# Nanobody mutations against a fungal DNA repair methyltransferase

The target was a DNA-binding methylated-DNA–cysteine S-methyltransferase from Basidiomycota, possibly a single domain of the protein. The binder was a 121-residue nanobody.

Target sequence: MAAQPFDAAQFHAHVYQIVRLIPSGHVTSYGHIARLAGSPSHSRMVGSALKYLQDDSVPWQRVIGASGAISERGDGGQGARRQADRLREEGVEVTEPQGAGVGVGGQFKVSLSTYGWFPESVQLEDE

Starting nanobody: EVQLVESGGGVVQPGGSLRLSCAASGFTADFSVMYWYRQAAGIERELIARIKDDGSTFYVDSVKGRFTISRDNSENTMYLQMNSLRAEDTGLYYCAKFYKRDSSGFSEIIWGQGTLVTVSS

Co-folded model of the target and the binder:
Amino acid sequence: MAAQPFDAAQFHAHVYQIVRLIPSGHVTSYGHIARLAGSPSHSRMVGSALKYLQDDSVPWQRVIGASGAISERGDGGQGARRQADRLREEGVEVTEPQGAGVGVGGQFKVSLSTYGWFPESVQLEDE
Amino acid sequence: EVQLVESGGGVVQPGGSLRLSCAASGFTADFSVMYWYRQAAGIERELIARIKDDGSTFYVDSVKGRFTISRDNSENTMYLQMNSLRAEDTGLYYCAKFYKRDSSGFSEIIWGQGTLVTVSS
Repeated sequence: MAAQPFDAAQFHAHVYQIVRLIPSGHVTSYGHIARLAGSPSHSRMVGSALKYLQDDSVPWQRVIGASGAISERGDGGQGARRQADRLREEGVEVTEPQGAGVGVGGQFKVSLSTYGWFPESVQLEDE
Repeated sequence: EVQLVESGGGVVQPGGSLRLSCAASGFTADFSVMYWYRQAAGIERELIARIKDDGSTFYVDSVKGRFTISRDNSENTMYLQMNSLRAEDTGLYYCAKFYKRDSSGFSEIIWGQGTLVTVSS
């Protein structure tokens, strides 16, 4: 089979489908979404797909770092706090940053062993 | 092999009460976290209540003070007592449990079949 050019639009569509499958009250990682979308090397592109997301029906808050940390956004911790608050509304326990707060080495944390959703595969539709 | 079966759904008038049950089979003493979800037409299945093995509970704001989750370890059964029911509570109610498969890091969801609750005047 000849190699196909990477289709960024199709990758973004698959990312959104996967994120919609994350059950409320649970989280998954950027890397796991990239794996489910068939492109495990593109975990940073998952972040990009969610950054440009305009559809508020996609539960972006359910996507966090592989360590269980909520990603920093370079805004003094406002985006990470907003995400933590949305997760708490869904019943996810989120640990407050230690020490000097978000952006200085402290991060909001979620227990992946308790709240992680990591299916081996999912059914995706091509667009 | 774990199976979950919900029961207790039905038709009730606003302000009424129902008690849902979730019977687990193939289920041993591992009650780490169990859940109730609700799905209304056109809306994603949403978590509404959770109970952990240490007895701690969680409720979404829309059901706080009206719904109570509980469990009976002797019968492997979880319950949802629903009081002061409203039209907005109409939907399919599912119990659920997540398993983390060892070594692989993968997890699975075990869903019940759902029990229908209709709140209508």

The site comprised target Pro23–His26, His32, Arg88–Glu93 and Leu112–Glu120, a mixture of loops and helices. All structures and outcomes here were computed, not measured in an assay. Each step mutated the template, meaning the best nanobody so far. Numbering is sequential along each chain and follows no antibody scheme.

## Step 1: Asp102Glu, Phe106Tyr

In CDR3, Asp102 had no stable partner, while Phe106 lay against target His32, Arg35 and Glu120. Predicted binding improved over the starting design, and both mutations were kept. Glu102 remained free, whereas Tyr106 hydrogen-bonded to target Arg35, making its added hydroxyl the likelier contributor.

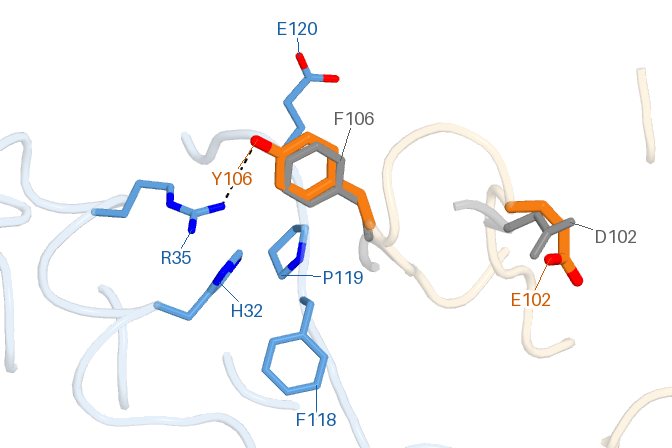
Phe106Tyr and Asp102Glu, old side chains gray and new ones orange, with target His32, Arg35 and Glu120 in blue. Throughout, dashed lines are the polar contacts of just the one model drawn; some don't hold up in repeat predictions, and the text doesn't count them.

## Step 2: Lys52Arg, Phe58Leu, Ser107Met, Ile109Asn

Lys52 formed a salt bridge with target Glu93, Phe58 covered target Glu90 and Gly91, Ser107 bonded to the target Phe118 backbone, and Ile109 touched target Pro23. Following these mutations, the modelled complex was far less stable, and the template stood. No reliable pose emerged to single out a cause.

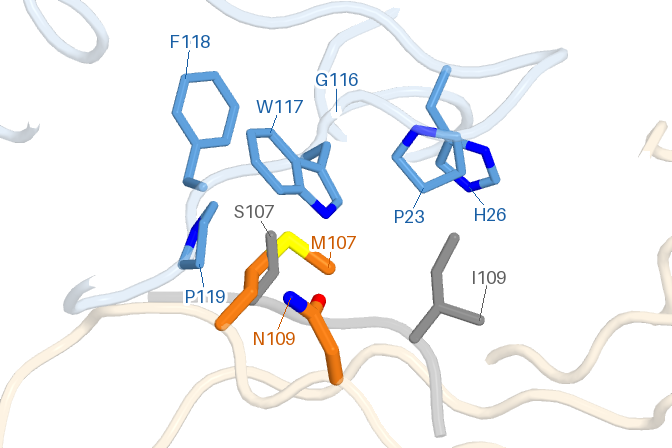
Ser107Met and Ile109Asn with target Pro23 and Phe118.

## Step 3: Tyr35Gly, Arg50Trp, Tyr106His

Binder Tyr35, Arg50 and Tyr106 hydrogen-bonded to target His26, Gly91 and Arg35, respectively. The sequence containing these mutations was predicted to bind far more loosely and was dropped. Its placement was uncertain, perhaps because several polar anchors changed together.

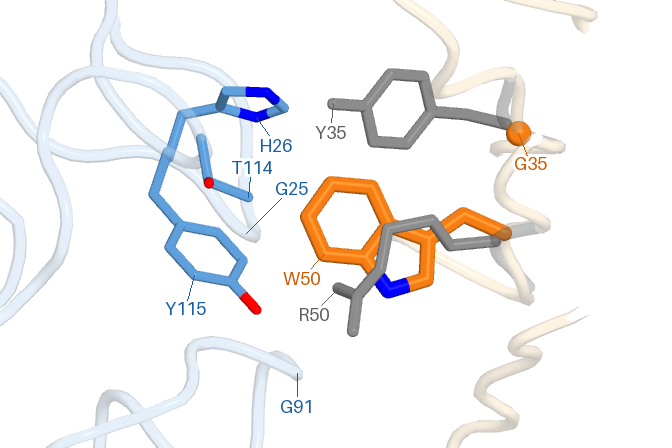
Arg50Trp and Tyr35Gly, superposed on the template, with target His26 and Gly91.

## Step 4: Arg50Gln, Ser107Leu

Arg50 and Ser107 both bonded to target backbone, at Gly91 and Phe118. Carrying these mutations, the nanobody was expected to be a far weaker binder and was discarded. It found no dependable pose. Glutamine, shorter and uncharged, may have been unable to replace arginine's hydrogen bond.

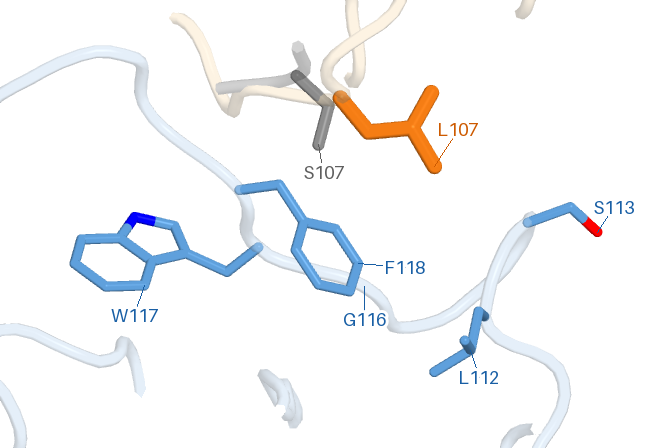
Ser107Leu with target Gly116, Trp117 and Phe118.

## Step 5: Tyr35Glu, Ser107Leu, Glu108Asp

Tyr35 bonded to target His26, Ser107 to target Phe118, and Glu108 had no lasting contact. These CDR1 and CDR3 mutations strengthened predicted binding and entered the template.

Glu35 preserved the histidine bond. Leu107 kept the backbone-to-backbone bond with target Phe118 and traded serine's side-chain bond for nonpolar packing. Asp108 reached target Pro119, and binder Arg50 gained a bond to the target Gly25 backbone. Together these gains apparently outweighed the lost links from binder Tyr37 and Arg101 to target His26 and Glu120.

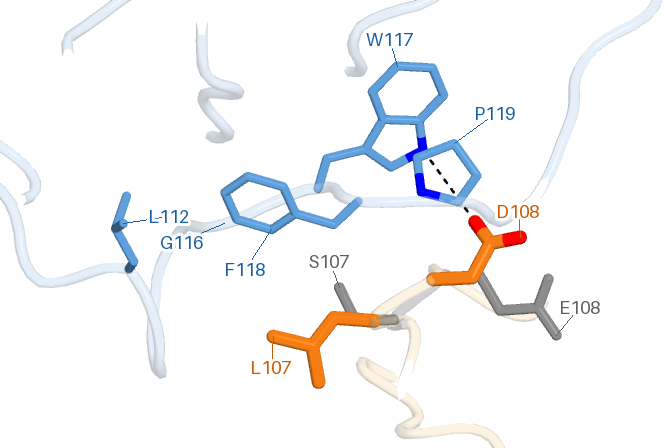
Ser107Leu and Glu108Asp with target Phe118 and Pro119.

## Step 6: Val33Pro, Phe98Ala, Ser104Thr, Leu107Ser

Val33 and Ser104 grazed target Thr114 and Glu120, respectively. Phe98 rested on target Ser113 and Gly116, and Leu107 on target Phe118. Following these mutations, the computed complex was more stable, and the variant became the template.

Pro33 still grazed the threonine, Ala98 brushed target His26, Thr104 was free, and Ser107 regained its side-chain bond. Binder Asp108 and Ile109 lost some packing, so the contacts did not readily explain the gain.

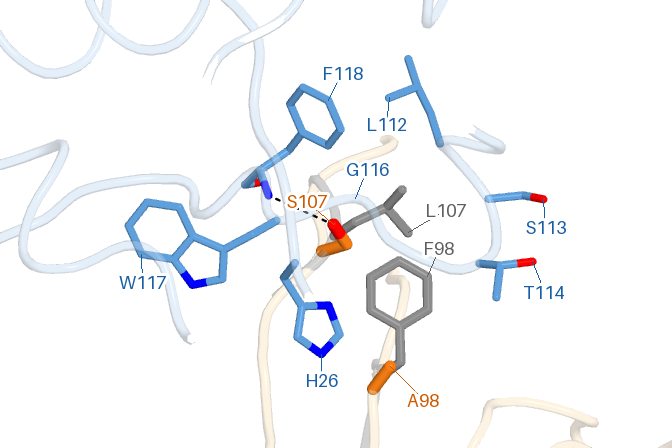
Leu107Ser and Phe98Ala with target His26, Ser113, Gly116 and Phe118.

## Step 7: Phe58Tyr, Tyr106Asn, Asp108Arg

Phe58 covered target Glu90 and Gly91, Tyr106 spanned target His32, Arg35, Pro119 and Glu120, and Asp108 bonded to target Trp117. The mutated sequence was predicted to bind more loosely and was set aside.

Tyr58 added bonds to the target backbone, and binder Arg101 regained its salt bridge. However, Asn106 retained only target Glu120 and Arg108 lost contact, which probably cost more.

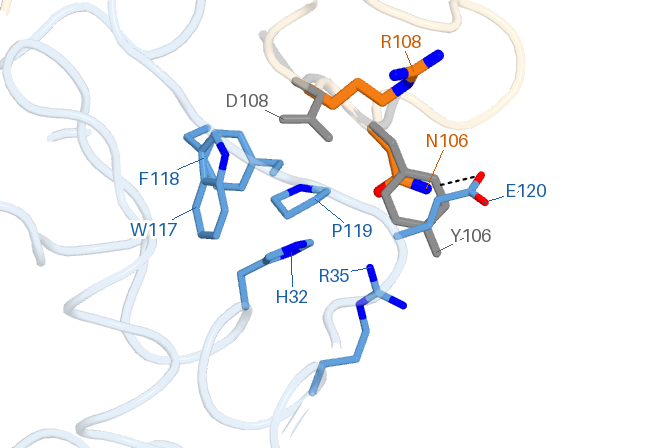
Tyr106Asn and Asp108Arg with target His32, Trp117 and Glu120.

## Step 8: Arg50Tyr, Asp108Glu

Arg50 bonded to the backbone of target Gly25 and Gly91 and leaned on target Tyr115, while Asp108 bonded to target Trp117. Carrying both mutations, the nanobody was modelled as a far weaker binder and was rejected. It docked differently, with Tyr50 against target Ser113 and Phe118. Tyrosine probably could not bridge two loops as arginine's branched hydrogen-bond donor group had.

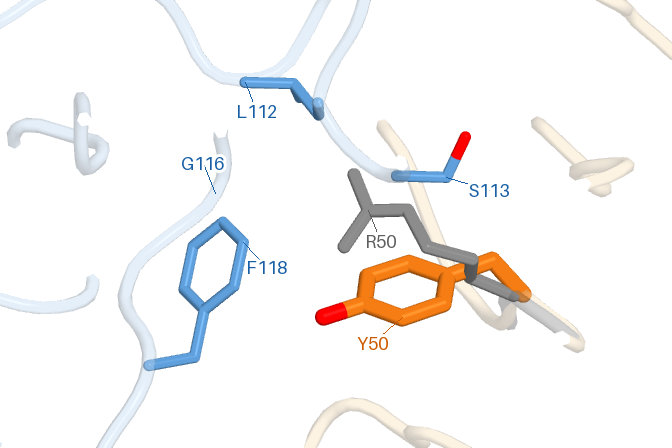
Arg50Tyr, with the binders superposed, beside target Ser113 and Phe118.

## Step 9: Glu35Thr, Phe58Lys, Ser107Leu

Glu35 bonded to target His26, Phe58 lay on target Glu90 and Gly91, and Ser107 bonded to target Phe118. Predicted binding deteriorated sharply versus the template, which was retained. No trustworthy pose formed. Since Leu107 had been tolerated earlier, the shortened residue 35 or the lost ring at 58 seemed the likelier cause.

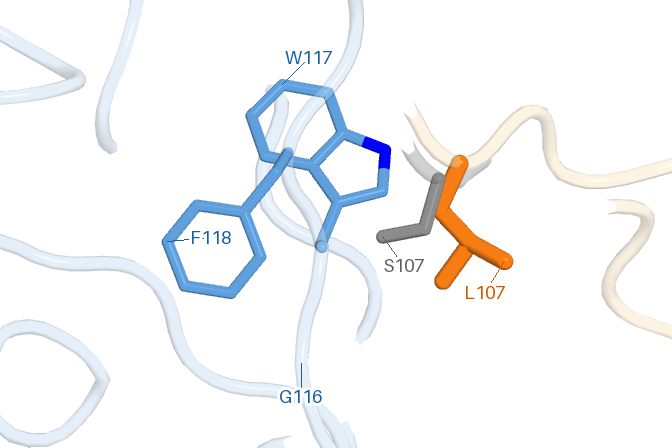
Ser107Leu, superposed on the template, with target Gly116 and Phe118.

## Step 10: Glu35Ser, Arg50Asn

Glu35 held target His26, and Arg50 linked target Gly25 and Gly91. Following these mutations, the modelled complex was much less stable, and neither was kept. The nanobody shifted, leaving Ser35 and Asn50 near target Gly76. The shorter side chains presumably could not reach the original partners.

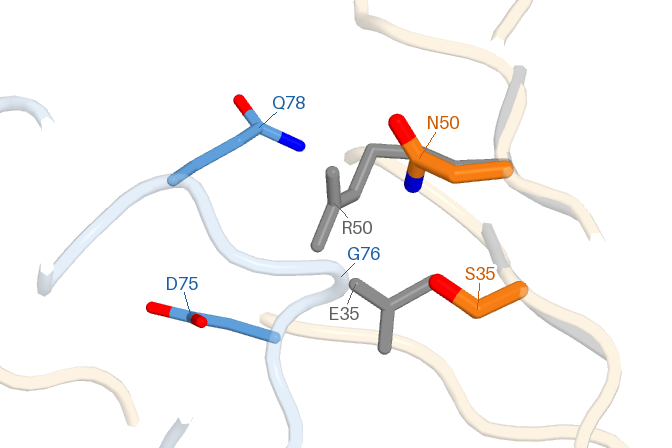
Arg50Asn and Glu35Ser, with the binders superposed, beside target Asp75 and Gly76.

## Step 11: Ala29Leu, Ala98Gly

Ala29 had no regular target contact, and Ala98 only brushed target His26. The sequence containing these mutations bound more loosely in the prediction and was dropped. Neither new residue engaged the target. Binder Tyr106 lost target Pro119 while other contacts formed, leaving no clear explanation, although glycine may have loosened CDR3.

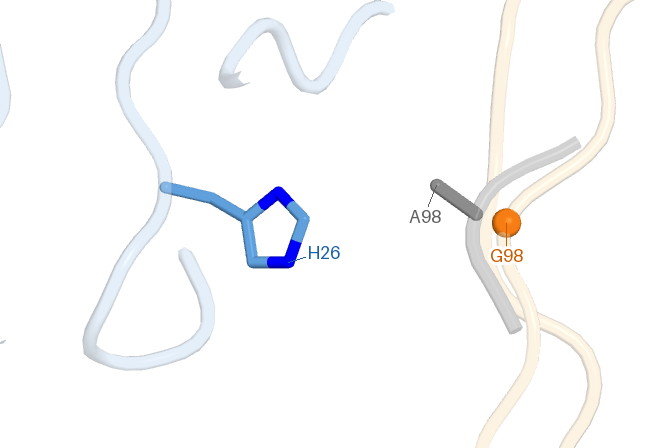
Ala98Gly with target His26.

## Step 12: Lys52His, Phe58Leu, Tyr106Asp, Ser107Val

Lys52 and Phe58 engaged target Glu90–Glu93, Tyr106 lay across target His32 and Glu120, and Ser107 bonded to target Phe118. Carrying these mutations, the nanobody was expected to bind far more weakly and was discarded. It could not be placed with confidence. Losing the lysine's charge and putting aspartate near target Glu120 were plausible penalties.

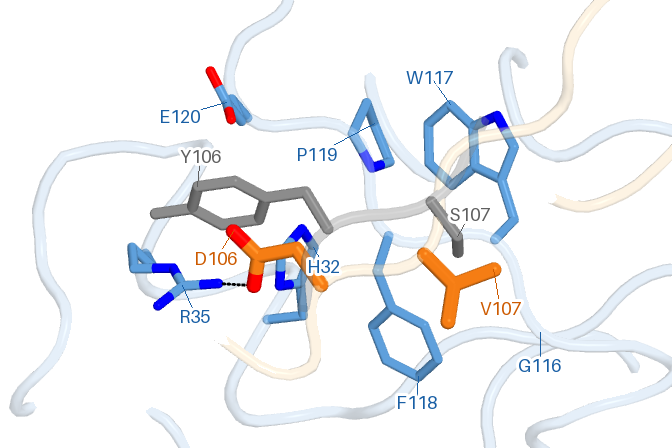
Tyr106Asp and Ser107Val with target His32, Phe118 and Glu120.

## Step 13: Tyr106Arg, Asp108Phe, Ile109Leu

Tyr106 bonded to target Arg35, Asp108 to target Trp117, and Ile109 touched target His26. These CDR3 mutations left predicted binding about as it was, so the template stayed.

Arg106 lay on target His32 and Phe118, Phe108 on target Pro119, and Leu109 on target Pro23 and His26. This packing may have offset the lost hydrogen bonds and the repulsion from target Arg35.

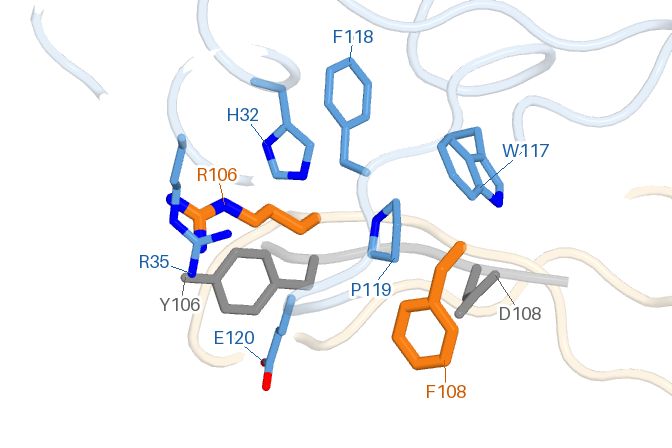
Tyr106Arg and Asp108Phe with target His32, Arg35 and Pro119.

## Step 14: Tyr106Arg, Asp108Thr, Ile109Phe

The same template residues, contacting target Arg35, Trp117 and His26, were mutated again. Computed binding deteriorated, and the variant was not kept. Phe109 reached target Pro23, His26 and Trp117, but Arg106 touched only target Glu120 and Thr108 had no partner. Compensating packing at 106 and 108 was apparently missing.

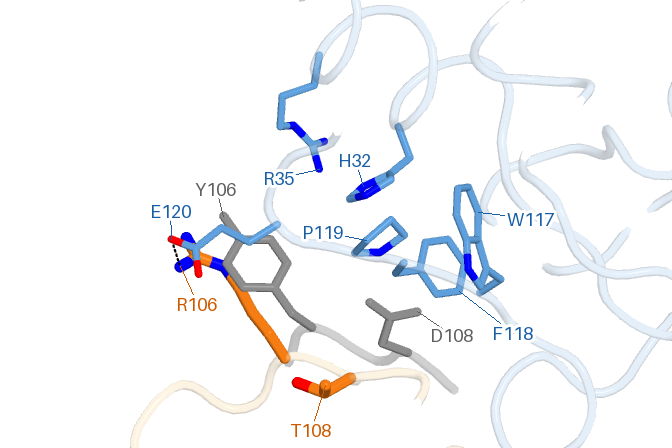
Tyr106Arg and Asp108Thr with target Arg35, Trp117 and Glu120.

## Step 15: Glu35Gln, Arg101Pro, Ser107Leu

Glu35 bonded to target His26, Arg101 had no persistent partner, and Ser107 bonded to target Phe118. Following these mutations, the predicted complex was more stable, and all were carried forward.

Gln35 kept the histidine bond, and Leu107 packed against target Gly116 and Phe118 with its backbone bond intact. Binder Pro33, Asp108 and Ile109 gained packing, while binder Leu47 lost some. Pro101 made no contact but may have stiffened CDR3.

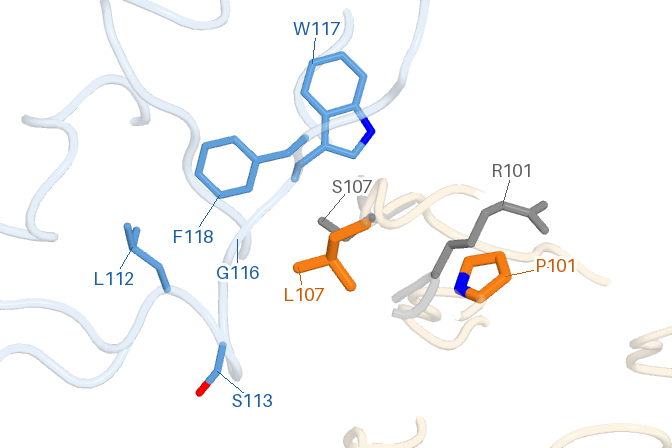
Ser107Leu and Arg101Pro with target Gly116, Trp117 and Phe118.

## Step 16: Gln35Leu, Phe58Leu, Tyr106Lys

Gln35 bonded to target His26, Phe58 covered target Glu90 and Gly91, and Tyr106 covered target His32, Pro119 and Glu120. The new sequence was predicted to bind far more loosely and was rejected. Its pose was unresolved, possibly because a polar anchor and both flat rings went at once.

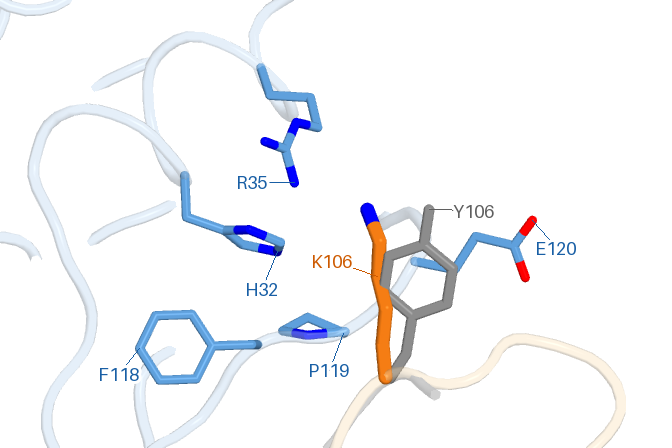
Tyr106Lys, superposed on the template, with target His32, Arg35 and Glu120.

## Step 17: Arg50Tyr, Asp108Pro

Arg50 bridged target Gly25 and Gly91, and Asp108 engaged target Trp117 and Pro119. Carrying these mutations, the nanobody was expected to be a much weaker binder, and the template stood. No convincing pose appeared. The lost arginine bridge was again a likely cause, though proline may also have distorted CDR3.

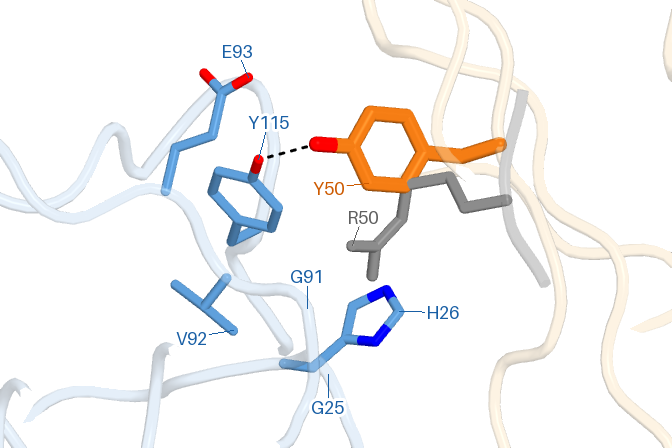
Arg50Tyr with target Gly25, Gly91 and Tyr115.

## The resulting design

The best design came from step 15 and also inherited steps 1, 5 and 6. Its net mutations were Val33Pro, Tyr35Gln, Phe98Ala, Arg101Pro, Asp102Glu, Ser104Thr, Phe106Tyr, Ser107Leu and Glu108Asp. Its interface was modelled with confidence, and its predicted binding was far better than at the start.

Final nanobody: EVQLVESGGGVVQPGGSLRLSCAASGFTADFSPMQWYRQAAGIERELIARIKDDGSTFYVDSVKGRFTISRDNSENTMYLQMNSLRAEDTGLYYCAKAYKPESTGYLDIIWGQGTLVTVSS

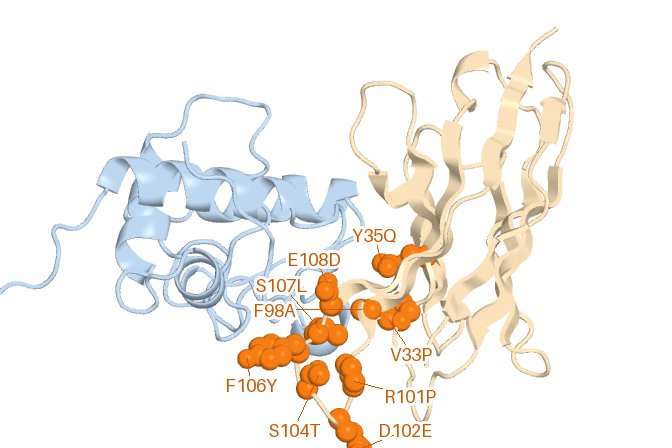
The final complex, target pale blue and binder pale orange, with side chains that differ from the start as orange spheres.

## What the predictions favored

In CDR2, the predictions favored Arg50 bridging the backbone of target Gly25 and Gly91, Lys52 pairing with target Glu93, and an aromatic ring at 58 over target Glu90 and Gly91. Binder position 35 suited a polar side chain long enough to bond to target His26, such as glutamine or glutamate. Framework Tyr37 and Leu47 held target Ser24 but were never varied.

In CDR3, the favored arrangement put Tyr106 across target His32, Pro119 and Glu120, Asp108 against target Trp117, and a hydrophobic residue at 109. Position 107 paired backbone to backbone with target Phe118 and accepted either serine or leucine.

The changes to avoid were replacing Arg50 or Lys52, removing the ring at 58, and making position 35 small or nonpolar. Every such variant was predicted to bind far worse, although each carried other mutations, so the individual costs remain inferences.